Designing a nanobody against a bacterial DUF4287 protein

The target is a bacterial DUF4287 domain-containing protein.

Target sequence: MSFQAYLNTIKSKTGKGPQDFRKQAEEKGLTQNGELKSSTKAGDIVKWLKDDYELGHGHAMAIYALLKGIKNEDSE

Starting nanobody, numbered sequentially along the chain: EVQLQASGGGFVQPGGSLRLSCAASGATVSTYNNGWFRQAPGKEREFVSAIYSDGDDSHYYADSVKGRFTISRDNSKNTVYLQMNSLRAEDTATYYCAWWGEADLDGEGGYWGQGTQVTVSS

Predicted structure:
Amino acid sequence: MSFQAYLNTIKSKTGKGPQDFRKQAEEKGLTQNGELKSSTKAGDIVKWLKDDYELGHGHAMAIYALLKGIKNEDSE
Amino acid sequence: EVQLQASGGGFVQPGGSLRLSCAASGATVSTYNNGWFRQAPGKEREFVSAIYSDGDDSHYYADSVKGRFTISRDNSKNTVYLQMNSLRAEDTATYYCAWWGEADLDGEGGYWGQGTQVTVSS
């Protein structure tokens, strides 16, 4: 499944896009200046997104990859 | 070449325990996220548990198994385990282990083992 397909499903399920998740991560103290804090672990992101949006594990990992900077809106 | 071997499945009565193992060759367990997935006949594959390569070996459990299953990793044996306690009929499935890098998300671009059958019946 392409990264764009993950983002499309996330948008369909939650109404939120990459910038929304970046903003919320900053507000929750999971990122600082747009970067994951060293104290923020993959499990924290997965738990947040399951609790708040009922996202499946793979979609939560897609947002983690986005927040970590491995993927972005232009990634395939 | 990376190969994952899942084992430890079997038949067990409700309330029983099993420990699954996922041993690897050709890759080092601690450099990947490691996870367990399961698929019952006629159902979609579902996430069970993962242990992450994020510096602290953080982990996550699906709600349906939290408190009953424990994922662990033994780096000296290059093996990931799933300890399954208090088994229920609904835990009956083929269990798959997977190892994936950060770019592979939910294991799709990573490495997958052959499944091991777990059957919980009275």

Every complex here is a computer model, and every binding outcome is a prediction rather than a measurement.

Problem: The binder changes D to P at position 54 and E to D at position 108. Which binds more strongly, this design or the starting parent?

Solution: The parent is predicted to bind more strongly. Its D54, in CDR2, rests against target K41 and hydrogen-bonds to the backbone of A42, while its E108, in CDR3, hydrogen-bonds to target Y6. Proline lacks a polar side chain and aspartate has less reach than glutamate, so either change could matter, but the design cannot be placed reliably.

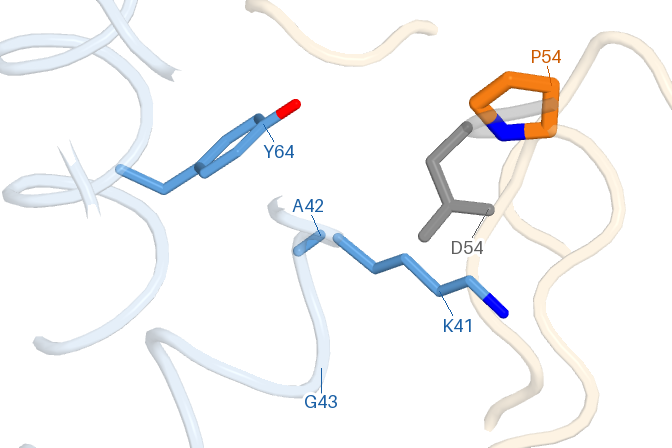
D to P at position 54 near target K41, A42, G43 and Y64, with the old side chain gray, the new one orange and target residues blue. Throughout, dashed lines are the polar contacts of just the one model drawn; the text follows the consensus of the predictions, so the two can differ.

Problem: Would A to G at position 103 and L to F at position 105 hurt binding?

Solution: No, they are predicted to help, and both carry forward. In CDR3, L105 touches target Y6, M61 and A62. F105 keeps these and adds F3, G58, A65 and K71, while binder E108 reaches target M1. The broad ring plausibly fills this largely nonpolar patch better. Position 103 only grazes the target before and after, though its contribution cannot be separated.

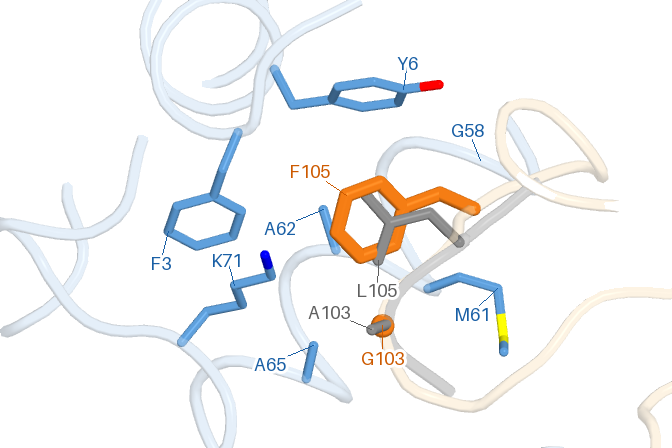
L to F at position 105 and A to G at position 103, with target F3, Y6, M61, A62 and K71.

Problem: What is the verdict on D to P at position 56?

Solution: Favourable; predicted binding goes up, and this becomes the parent. D56 forms a salt bridge with target K41, whereas P56 makes no lasting contact. Binder S58, however, gains a hydrogen bond to the backbone of target A42. Proline may hold CDR2 in a shape worth more than the salt bridge.

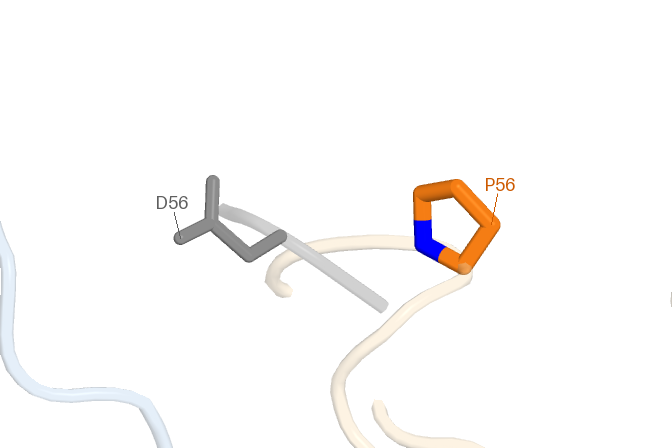
D to P at position 56, with the old binder laid onto the new pose and no target residue near enough to draw.

Problem: After N to F at position 33, does binding go down?

Solution: Yes, it is predicted to fall sharply, so N33 stays. This CDR1 residue only brushes target M61, while F33 presses against M61 and Y64, and binder E102 also gains a hydrogen bond to Y64. But binder S58 loses its bonds to the backbone of target A42 and G43, and binder Y60 leaves target K47. The added bulk seems to pry CDR2 away.

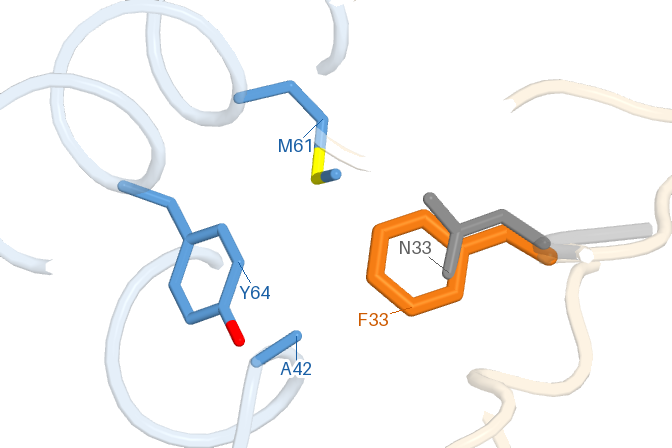
N to F at position 33, with target A42, M61 and Y64.

Problem: How does a design with G to A at position 107 and G to L at position 109 rank against the parent?

Solution: The design appears stronger in the model, and both changes are kept. Neither CDR3 glycine has a steady contact, nor does A107, and L109 only skims target Y6. Binder D106 trades its hydrogen bond to target H57 for one to Y6, and binder F105 leaves target G58. Replacing flexible glycines may steady the loop, but the contacts do not clearly explain the gain.

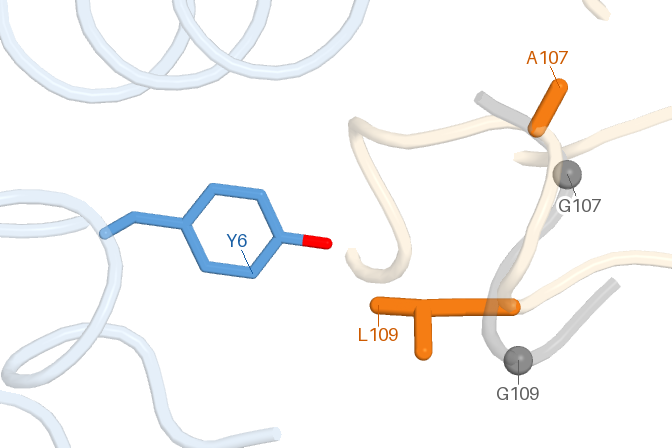
G to L at position 109 and G to A at position 107, with target Y6.

Problem: Would S to T at position 58 and D to L at position 106 weaken binding?

Solution: Yes, they are predicted to hurt badly, and no dependable complex emerges. In the parent, S58 hydrogen-bonds to the backbone of target A42 and G43, and D106 to target Y6. Threonine's extra methyl could crowd the first site, and leucine cannot form the second bond.

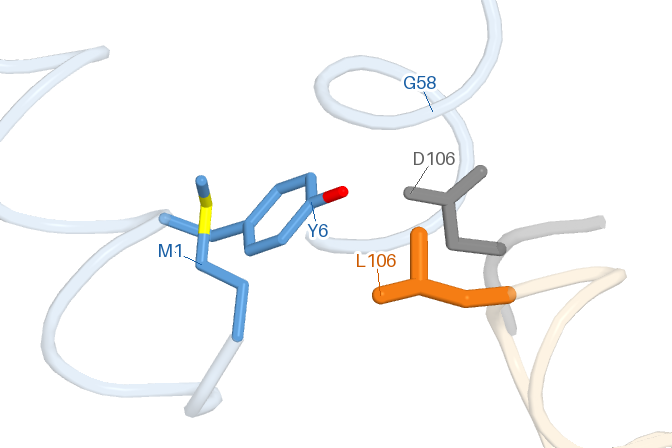
D to L at position 106, with target M1, Y6 and G58.

Problem: How should L to F at position 109 be judged?

Solution: Favourably; computed binding rises, making this the parent. Where leucine only skims target Y6, phenylalanine lies against both Y6 and M1. A flat ring probably suits these aromatic and sulfur-containing neighbours, enough to outweigh binder F105 losing touch with target M61 and A65.

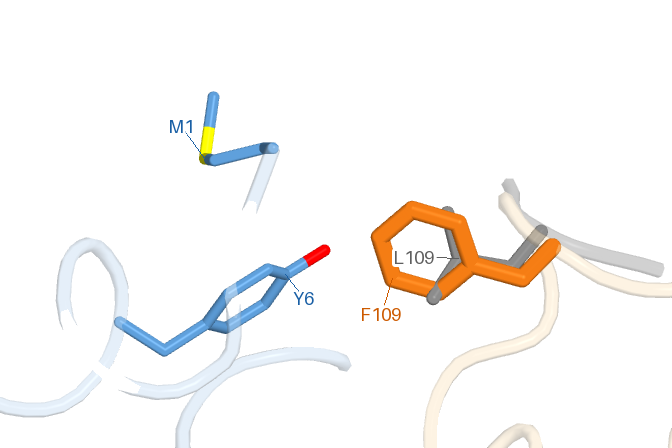
L to F at position 109, with target M1 and Y6.

Problem: Does binding drop with F to L at position 105 and D to E at position 106?

Solution: Yes, a large drop is predicted. L105 keeps target F3, Y6 and A62 but loses K71. E106 keeps target G58 but loses Y6, hydrogen bond included. Binder F109 also leaves Y6, and a new bond from binder E108 to the backbone of target M1 does not compensate. The fit around Y6 seems to depend on side-chain size as well as charge.

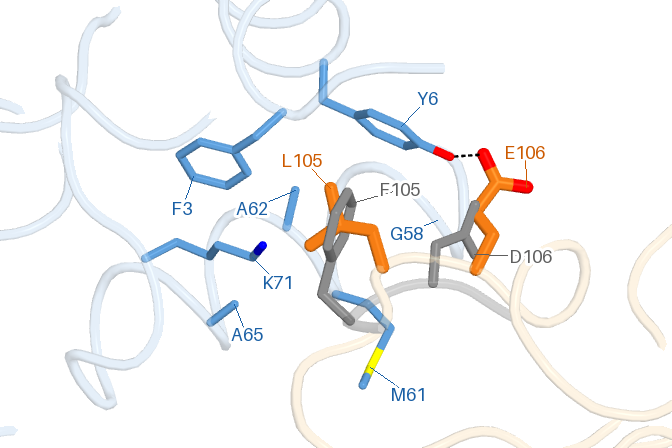
F to L at position 105 and D to E at position 106, with target F3, Y6, G58, A62 and K71.

Problem: Which binds more strongly, the parent or a design with Y to R at position 52?

Solution: The parent, by a wide predicted margin. Its Y52, in CDR2, sits against target A42, G43 and M61 and hydrogen-bonds to H57. With arginine, the binding position is uncertain. A flexible, charged chain probably substitutes poorly for a ring on this mostly nonpolar surface.

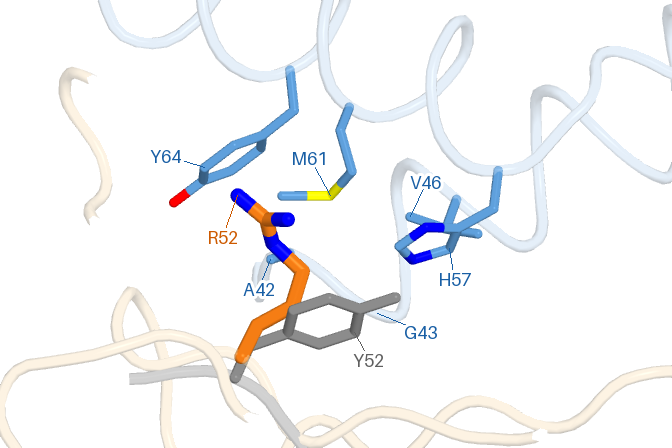
Y to R at position 52, laid onto the parent's pose, with target A42, G43, H57 and M61.

Problem: Would Y to W at position 52 and E to D at position 102 harm binding?

Solution: Yes, considerable harm is predicted. W52 keeps tyrosine's nonpolar contacts and adds target V46, but loses the hydrogen bond to H57. In CDR3, D102 forms a salt bridge with target K68 but gives up I70. Binder D106 and F109 also lose target G58 and Y6, respectively. An aromatic ring alone may not suffice at 52, although the change at 102 could share the blame.

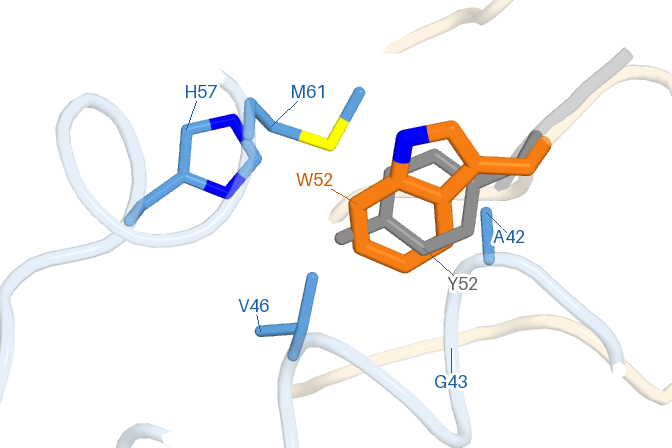
Y to W at position 52, with target A42, G43, V46, H57 and M61.

Problem: What verdict does F to I at position 109 earn?

Solution: Unfavourable; predicted binding goes down steeply. I109 holds neither target M1 nor Y6, and binder D106 loses target G58, although binder Y52 gains contact with target H57. Isoleucine is hydrophobic too, so the ring's shape and reach appear to be what count.

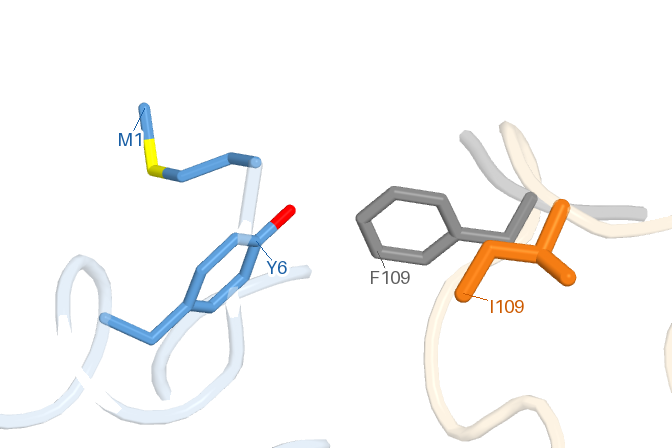
F to I at position 109, with target M1 and Y6.

Problem: After D to L at position 106 and F to L at position 109, is binding lower?

Solution: Yes, far lower in the model. L106 still touches target Y6 but loses the hydrogen bond and the contact with G58, while L109 has no stable partner. Leucine at 109 has already proved less favoured than phenylalanine, and the larger gap here suggests that losing D106 adds a cost.

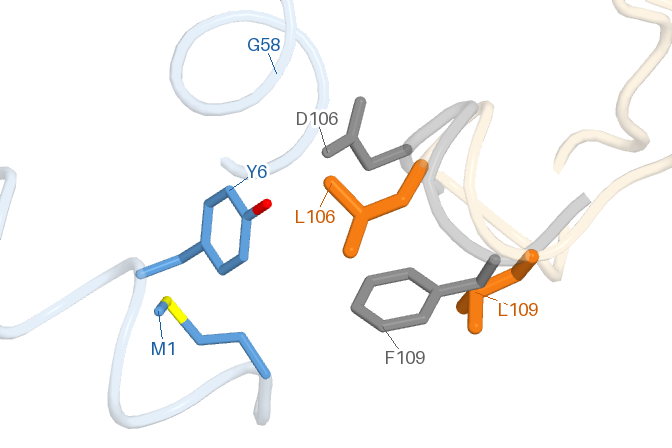
D to L at position 106 and F to L at position 109, with target M1, Y6 and G58.

Problem: Between the parent and a design with F to V at position 105 and F to L at position 109, which is stronger?

Solution: The parent is expected to bind more strongly. V105 retains target A62 and K71 but no longer reaches F3 or Y6, and L109 merely brushes target M1. Both smaller side chains leave Y6, though the change at 109 alone might explain the decline.

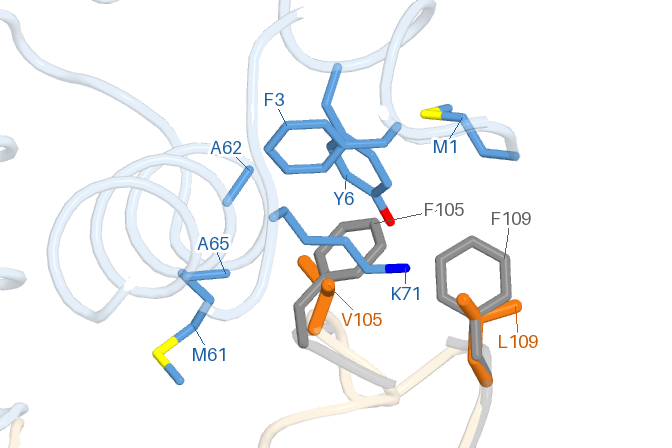
F to V at position 105 and F to L at position 109, with target M1, F3, Y6, A62 and K71.

Problem: Would D to M at position 54 and D to Y at position 106 hurt the hold on the target?

Solution: Yes, they are predicted to hurt greatly, and the model finds no convincing placement. The parent's D54 hydrogen-bonds to target K41 and A42, and its D106 to target Y6. Larger, uncharged residues may fit these polar sites poorly, but neither change is tested alone.

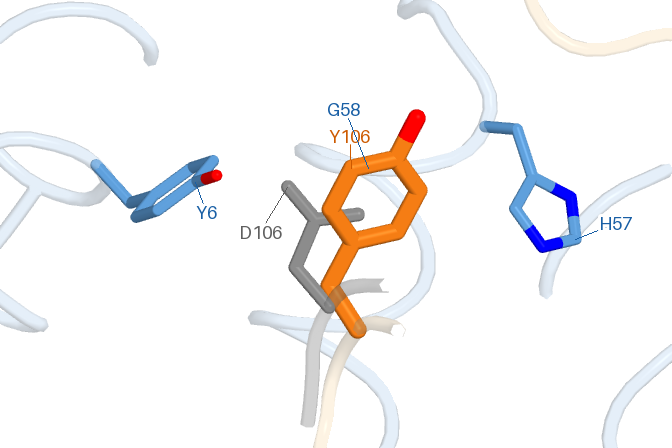
D to Y at position 106, with target Y6, H57 and G58.

Problem: What is the verdict on S to Q at position 58 and F to T at position 105?

Solution: Strongly unfavourable; modelled binding falls. Q58 still touches target K41 but loses both bonds to the backbone of A42 and G43. T105 keeps target F3, A62 and K71 but loses Y6, and binder Y60 leaves target K50. Glutamine may be too long for serine's niche, and threonine too small to replace the ring.

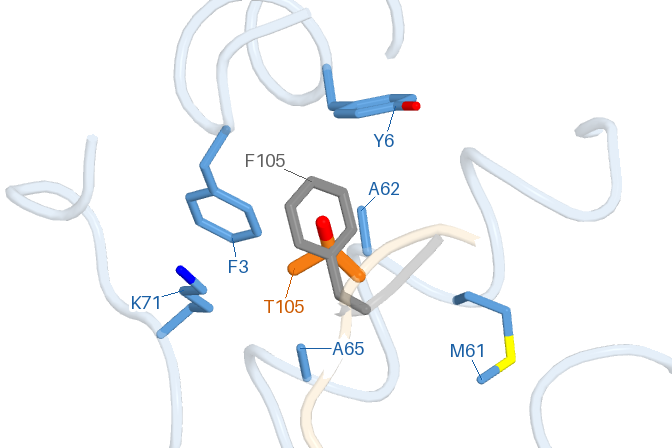
F to T at position 105, with target F3, Y6, A62 and K71.

Problem: Does binding decline with Y to K at position 52 and H to Q at position 59?

Solution: Yes, a severe decline is predicted, with no trustworthy arrangement of the complex. The parent's H59, in CDR2, only grazes target G43. Losing Y52 is therefore the likelier cause, especially as arginine alone there fares similarly.

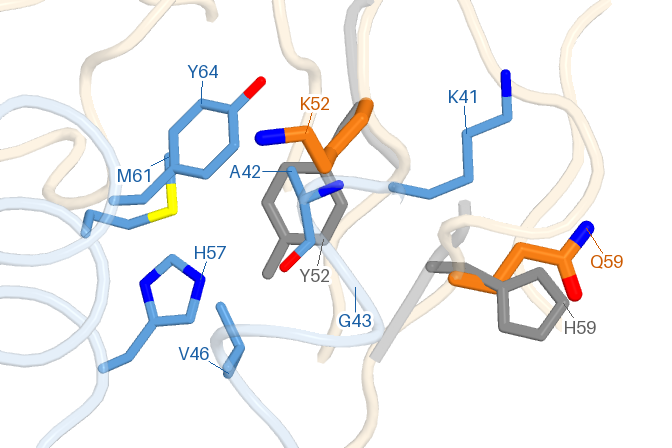
Y to K at position 52 and H to Q at position 59, laid onto the parent's pose, with target A42, G43, H57 and M61.

Problem: How does a design with D to P at position 54 and F to G at position 109 compare with the parent?

Solution: The parent is predicted to bind much more strongly, and the design has no reliable placement. Proline removes the polar side chain beside target K41 and A42, and glycine removes the ring against target M1 and Y6. Weakening two separate sites plausibly explains the loss.

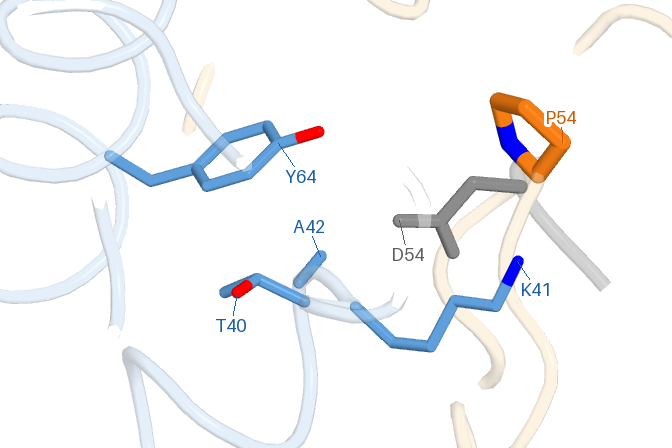
D to P at position 54, laid onto the parent's pose, with target T40, K41, A42 and Y64.

The best design carries P56, G103, F105, A107 and F109. It has a confidently modelled interface and is predicted to bind far better than the start.

Final sequence: EVQLQASGGGFVQPGGSLRLSCAASGATVSTYNNGWFRQAPGKEREFVSAIYSDGPDSHYYADSVKGRFTISRDNSKNTVYLQMNSLRAEDTATYYCAWWGEGDFDAEFGYWGQGTQVTVSS

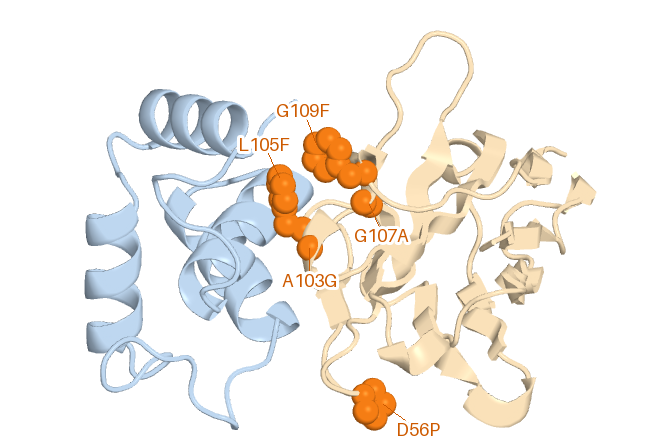
The final complex, with the target pale blue, the binder pale orange and side chains that differ from the start as orange spheres.

For this target, the predictions favor phenylalanines at binder positions 105 and 109, covering target M1, F3, Y6 and A62, with the short aspartate at 106 hydrogen-bonding to Y6. In CDR2 they favor tyrosine at 52, reaching target M61 and H57, small polar D54 and S58 along target K41 to G43, and proline at 56. The evidence is most direct for 52, 56 and 109, which are changed alone. Binder F47 and W100 against target H57, Y60 against V46, K47 and K50, and E102 against K68 and I70 complete the interface.

The predictions argue against a bulky ring at 33, a positive charge at 52, smaller side chains at 105 or 109, and replacing D54, S58 or D106. Extra contacts appear to offer little when they cost existing hydrogen bonds to the target's backbone.